# Mutating a minibinder against Ran guanine nucleotide release factor

The starting design is a 63-residue minibinder with three helices, modelled against Ran guanine nucleotide release factor from Zoopagomycota.

Starting design: MSAEEWLRKQKKFEELVEGGLLEVSSPEETERRRRFPVGSEERQRERERKLQEKREEVARELQ

Target: MASRYFEQRLFGGHIECEVPKEFENVSEYRPVPDHQEVFATDTNDQSIIFEIFDKADISDRESARYHFDELAVMNKASSKEIITDEPIPDESVPDLPSTAVCHMVAGTQMVSKYNESVDKAANCVLIYVAVIRLHEFHTDIVISMNHPMIISPESSSSKAMEADTNTKVSLASFKHILETFKIADFRLFGNPY

Here is the predicted structure of the unmutated complex.
């Protein structure tokens, strides 16, 4: 059977992972800053974003929540909710060194589309955020996946997640990205000495 | 891929960025949070060159 994923070379091949086949590299269509690799679908508005940041001055335990909150600021979200906030066990990121400290949140943000050609006033977006901390390189690698959901005016975020038939697929896709995520060349982050 | 299909996707992805559903960092946000990965200038120039070549190809095909 054909794989549902393509192998992707990120940041000049220094990072590798597998991304679902329906996601296209947005840099082929518009400029993307050099600390980002951005993937998106053109059918259901889903996206996967890889980012390299200086390590935030926040505890490891709160690292994923911190980056989720930063996304809410950038998205101009009218509201946000964290549903889960947990460490990622080593077996879920088998190609990372044991020194990497990994944490994940799942949550929702209510984001209004800015473009007047869009009928809806707001979208409930399911967001997964994983943070991979490389302490010796003072680096946070942030992986996020955005899954816009069908909005019910009376539904909670948890009920919207349950009713949206593709949320299990998105979670499985996000886990697969993490399971295949590999730093092939650490010189991307500078020499440690 | 046809030039019309490329333009449709380009417009779609720009719309997602402008609407806030696709977070591509602004120049100001990039400066605030950015780590300079090794080789980033060379990668950025190559990406920009390829994108400009594609835009020119699409423009010719639509003429």

The binder's first helix lies across target Tyr29, Arg30 and Asp42, and the next loop sets Leu22 against target Val26, Val38 and Ala40. The second helix meets target Glu70 and Met74, another loop reaches target Ile52 and Leu188, and the third helix returns past target Asp34 and Glu37. Every structure and outcome here, however plausible, is computed rather than measured. Each candidate carries one mutation of the best design so far, called the incumbent.

1. What does F13Q do in the first helix? Prediction: The modelled interface deteriorates. Binder Phe13 rests against target Val26, Tyr29, Ala40, Thr41 and Asp42, whereas glutamine keeps only Tyr29. A flexible polar side chain probably cannot cover this patch as the ring does, and Phe13 stays.

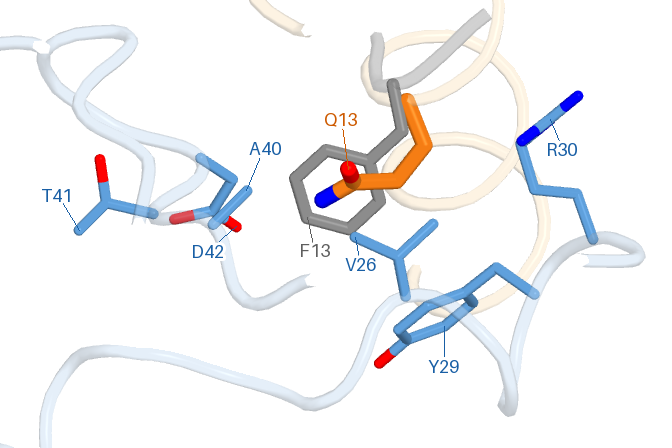
F13Q is shown with the old side chain in gray, the new one in orange and target residues, including Val26, Tyr29 and Ala40, in blue. Only one of the repeated predictions is pictured each time, with dashes for its possible hydrogen bonds; the text counts only contacts that most of the models share.

2. How does E23K, a charge reversal in the first loop, fare? Prediction: It comes out ahead and becomes the incumbent. Like the glutamate, binder Lys23 touches target Met74 and bonds through its backbone to target Gln36, but it adds a hydrogen bond to the Met74 backbone. That bond may help, as may a positive charge on a fairly acidic site.

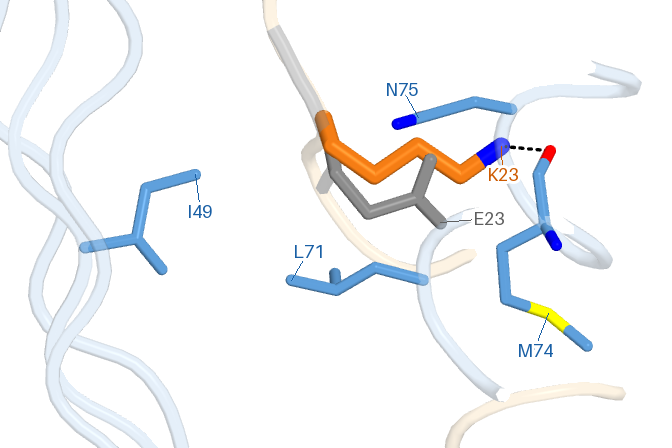
E23K is shown with target Ile49, Leu71, Met74 and Asn75.

3. What follows from L16Q in the first helix? Prediction: Modelled binding is about the same, so Leu16 stays. The leucine leans on target Asp45, while glutamine hydrogen-bonds to it and to the backbone of target Thr41. The new bonds may only repay the cost of taking polar groups out of water.

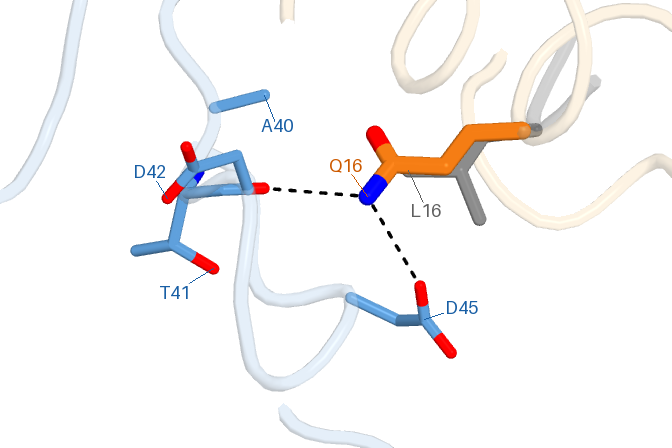
L16Q appears beside target Thr41, Asp42 and Asp45.

4. Does M for R in the second loop, R35M, change anything? Prediction: The candidate draws level in the model and is not kept. Binder Arg35 touches target Asp54 and hydrogen-bonds to the backbones of target Phe137 and Phe189. Methionine gives up those bonds but lies against target Ile52, Phe53 and Asp54, plausibly an even trade.

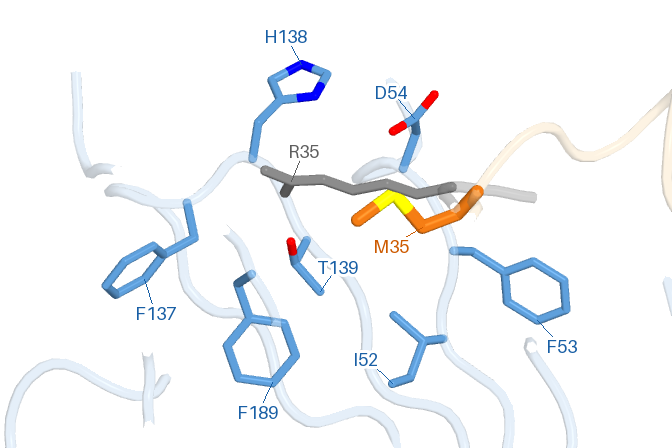
R35M is shown among target Ile52, Phe53, Asp54, Phe137 and Phe189.

5. And R35K at the same position? Prediction: Expected binding hardly moves, and Arg35 remains. Lysine keeps the bond to target Phe137, exchanges the one to Phe189 for one to Thr139, and contacts the target from Ile52 to Asp54. This site seems to accept several long side chains.

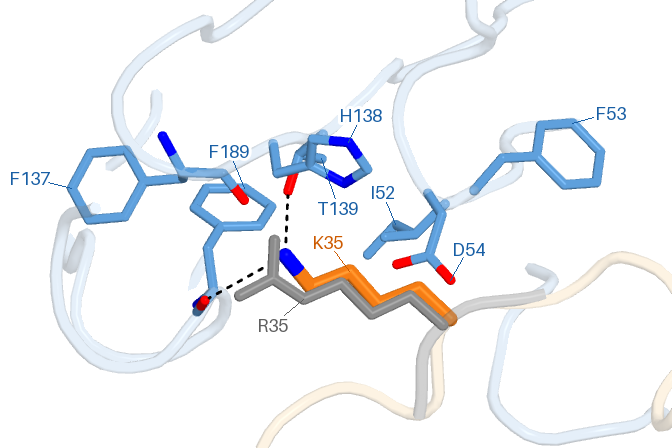
R35K is shown with target Ile52, Asp54, Phe137 and Thr139.

6. What happens when E18Q removes a charge from the first helix? Prediction: The modelled complex is about as stable, and the incumbent holds. Binder Glu18 has no lasting contact with the target, and glutamine only grazes target Tyr114, so there is probably little to gain or lose.

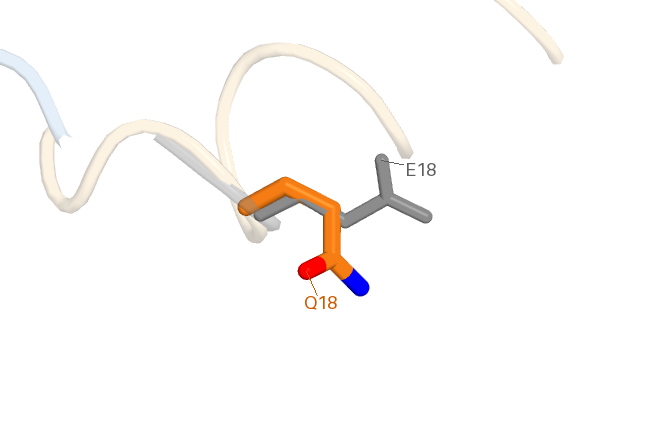
E18Q is shown with no target residue near enough to draw.

7. How does R47K in the third helix compare? Prediction: It is predicted to stabilize the complex and is carried forward with E23K. Binder Arg47 touches target Ser27 and forms a salt bridge with target Glu37. Lysine leaves the serine and pairs with both Asp34 and Glu37 of the target, suggesting that its compact charged tip fits well between the two acids.

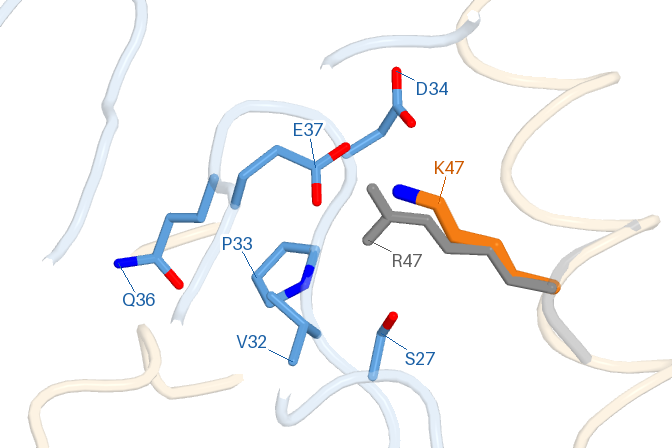
R47K appears with target Ser27, Asp34 and Glu37.

8. What does E14M do in the first helix? Prediction: This candidate is less likely to bind, by the model, and is dropped. Binder Glu14 lies against target Arg30 and forms a salt bridge with it, while methionine finds no steady partner. The missing charge pair is the likely cost.

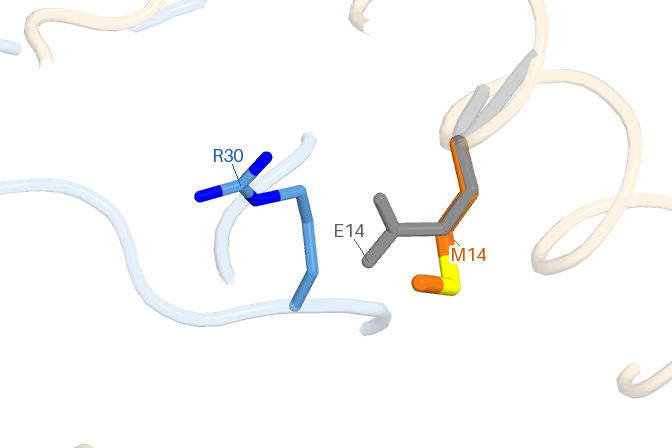
E14M is shown beside target Arg30.

9. What about F36S in the second loop? Prediction: It comes out behind, so Phe36 stays. The binder's ring rests on target His35, whereas serine makes no lasting contact, and binder Arg33 also loses touch with that histidine. The ring may both cover the histidine and support the loop's shape.

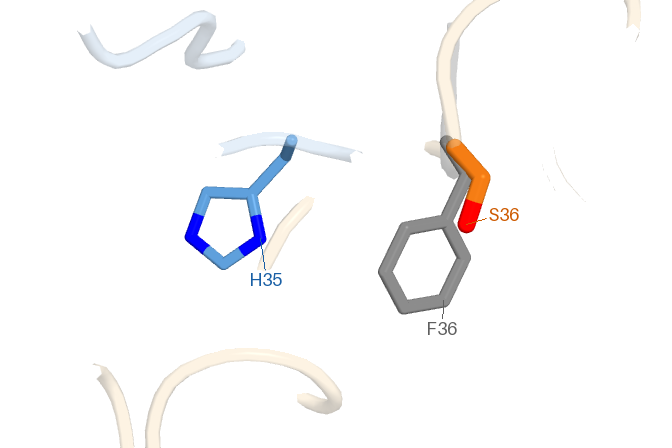
F36S is shown beside target His35.

10. How does the first loop respond to L22Q? Prediction: The modelled interface deteriorates sharply, and the mutation is discarded. Binder Leu22 nestles among target Val26, Val38 and Ala40. Glutamine leaves this nonpolar cluster to hydrogen-bond with target Ser47, apparently a poor substitute for burying a hydrophobic side chain.

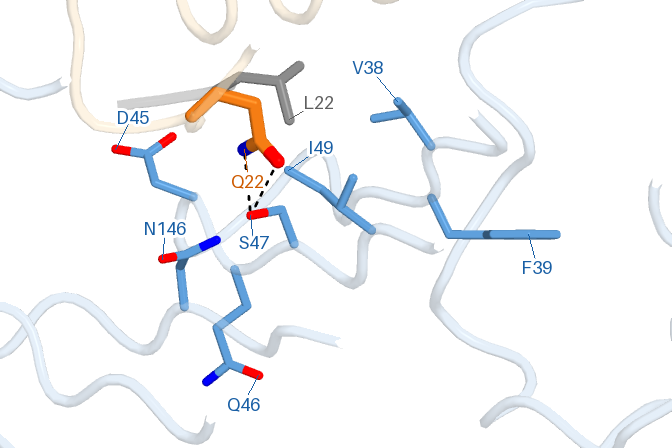
L22Q appears with target Val38, Ser47 and Ile49.

11. What if the mutation there is L22F? Prediction: It is predicted to impair binding severely, and Leu22 stays. Phenylalanine also loses the leucine's partners, lying instead against target Ser47, Ile49 and Asn146. Next door, binder Lys23 loses its hydrogen bonds to target Gln36 and Met74. Being hydrophobic seems insufficient without a matching size and shape.

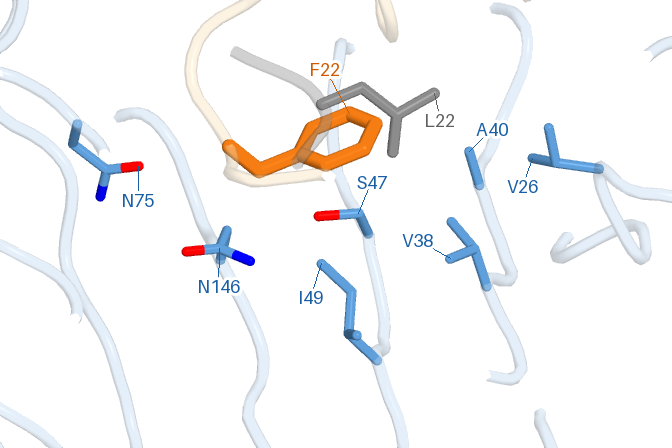
L22F is shown among target Val26, Val38, Ala40, Ser47, Ile49 and Asn146.

12. What comes of R8V in the first helix? Prediction: It is expected to destabilize the complex and is set aside. Binder Arg8 forms a salt bridge with target Asp42, while the short, uncharged valine makes no steady contact. Losing that pair probably explains the result.

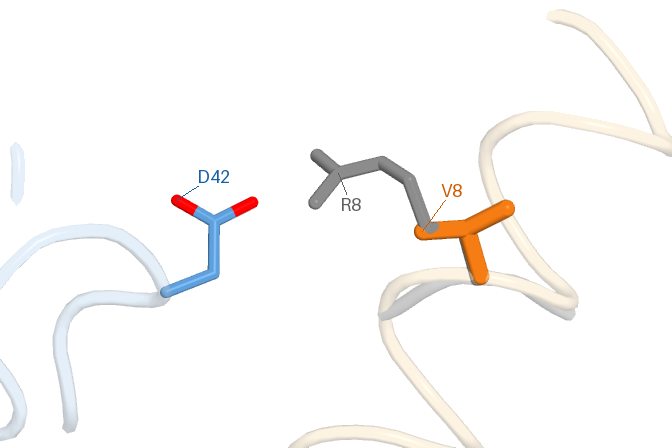
R8V is shown beside target Asp42.

13. Does R55M in the third helix make a difference? Prediction: It ties with the incumbent in the model and is not adopted. Binder Arg55 only brushes target Tyr29, Arg30 and Pro31, and methionine has no stable contact. Such glancing contacts appear to contribute little.

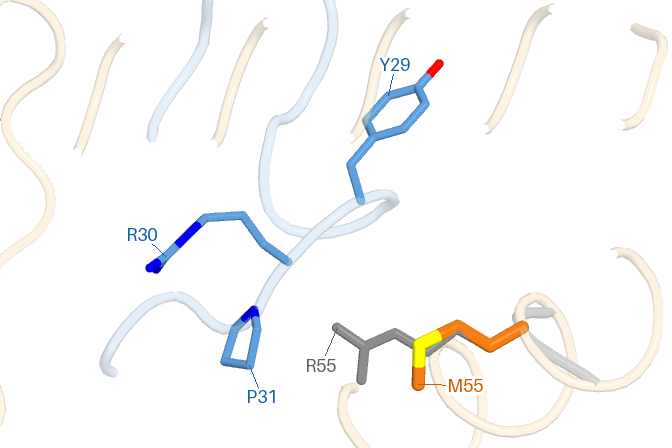
R55M appears with target Tyr29, Arg30 and Pro31.

14. How does R35K fare now that the incumbent carries Lys47? Prediction: Modelled binding is again about unchanged, and Arg35 stays. In this incumbent the arginine forms a salt bridge with target Asp54. Lysine instead lies along target Ile52, Phe53 and Asp54 and hydrogen-bonds to target Thr139 and the Phe137 backbone, which seems to compensate.

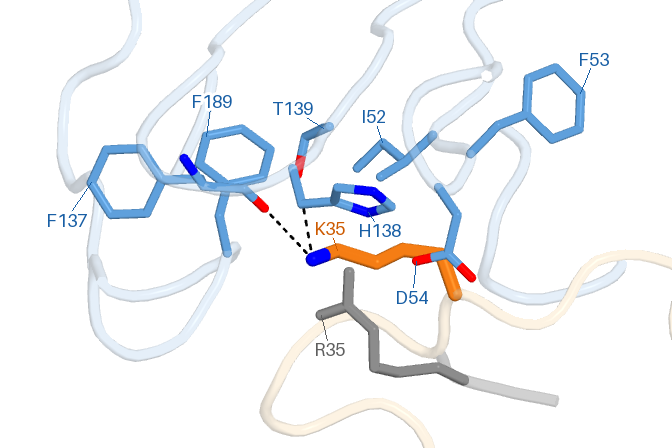
R35K is shown among target Ile52, Phe53, Asp54, Phe137 and Thr139.

15. What does P37L do in the second loop? Prediction: The modelled interface improves, and this candidate becomes the incumbent. Binder Pro37 touches target His35, Ile52 and Leu188; leucine keeps the latter two and trades the histidine for target Phe11. Binder Arg35 also settles against target Ile52 and Phe53. Fuller hydrophobic contact or a freer backbone may be responsible, apparently outweighing the loss of hydrogen bonds from binder Lys23 and Ser25 to target Met74 and His35, respectively.

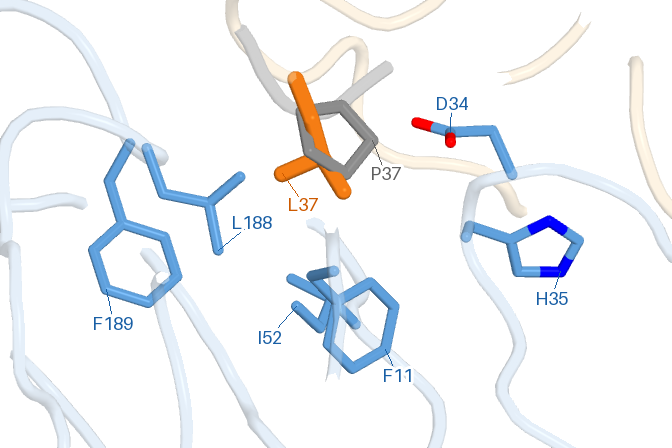
P37L is shown with target Phe11, His35, Ile52 and Leu188.

16. What does E18Q do on this new incumbent? Prediction: The candidate is about as likely to bind, by the model, so Glu18 is retained. Neither side chain holds a contact with the target, consistent with a position outside the interface.

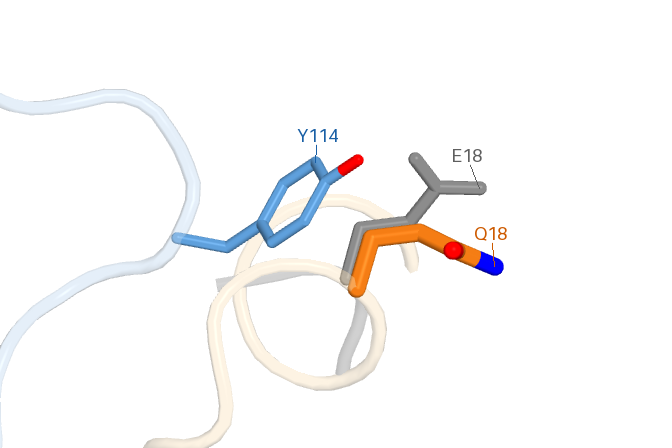
E18Q appears with target Tyr114.

17. How does L16R in the first helix compare? Prediction: It comes out even, and Leu16 remains. Where leucine simply touches target Asp45, arginine adds a salt bridge to it and hydrogen bonds to the backbones of target Thr41, Asn44 and Gln46. However, binder Lys12 loses its own bridge to that aspartate, so the arginine may largely be displacing an existing partner.

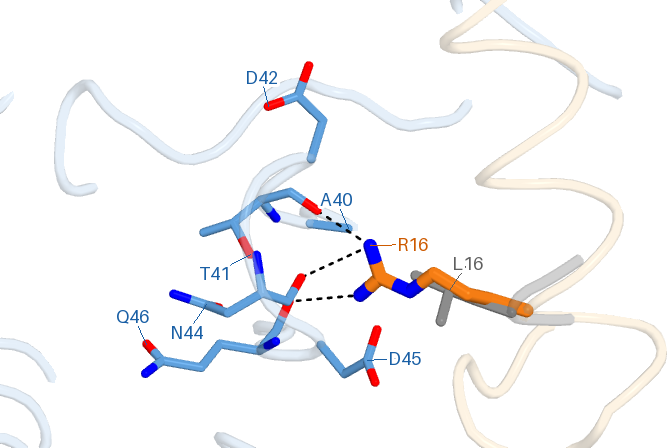
L16R is shown among target Thr41, Asn44, Asp45 and Gln46.

18. What follows from S40D in the third helix? Prediction: It is predicted to impair binding, and Ser40 stays. The serine hydrogen-bonds to target Asp34, whereas aspartate puts a negative charge beside that acid, and binder Arg43 loses its salt bridge to it. Repulsion is the likely cause.

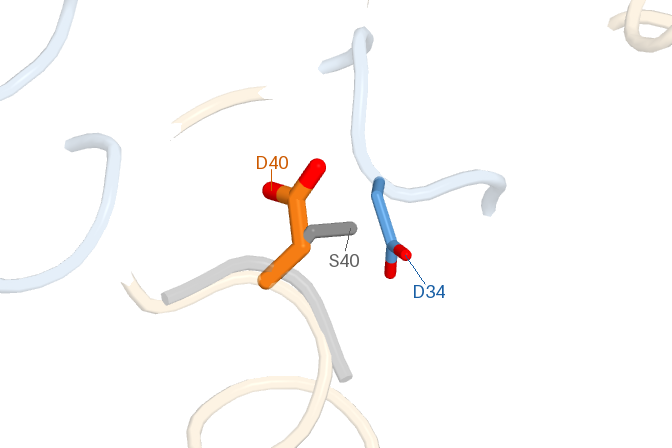
S40D is shown beside target Asp34.

The best design overall combines E23K, R47K and P37L, and it comes out far ahead of the start in the prediction.

Final design: MSAEEWLRKQKKFEELVEGGLLKVSSPEETERRRRFLVGSEERQREKERKLQEKREEVARELQ

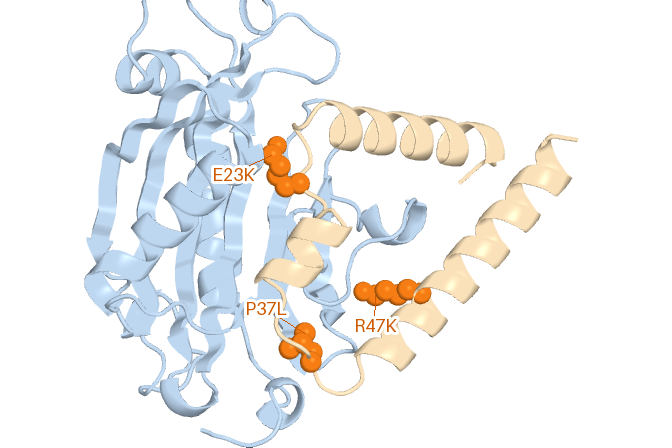
The final complex is shown with the target in pale blue, the binder in pale orange and the side chains changed by E23K, P37L and R47K as orange spheres.

What does this target want from a binder? The predictions favor well-fitted hydrophobic side chains, above all leucine at binder position 22, against target Val26, Val38 and Ala40. They also favor phenylalanine at 13 beside target Tyr29, phenylalanine at 36 near target His35, and leucine at 37 against target Phe11, Ile52 and Leu188.

Around these anchors, they favor complementary polar groups: binder Arg8 for target Asp42, Glu14 for target Arg30, Lys47 for target Glu37, Ser40 for target Asp34, and lysine over glutamate at 23. Binder position 35 accepts arginine, lysine or methionine, and the mutations tried at 16, 18 and 55 make little predicted difference, even when they add hydrogen bonds. The predictions argue against a polar or bulky aromatic residue at 22, smaller polar replacements for the rings at 13 and 36, removing the charges at 8 and 14, and placing an acid next to target Asp34.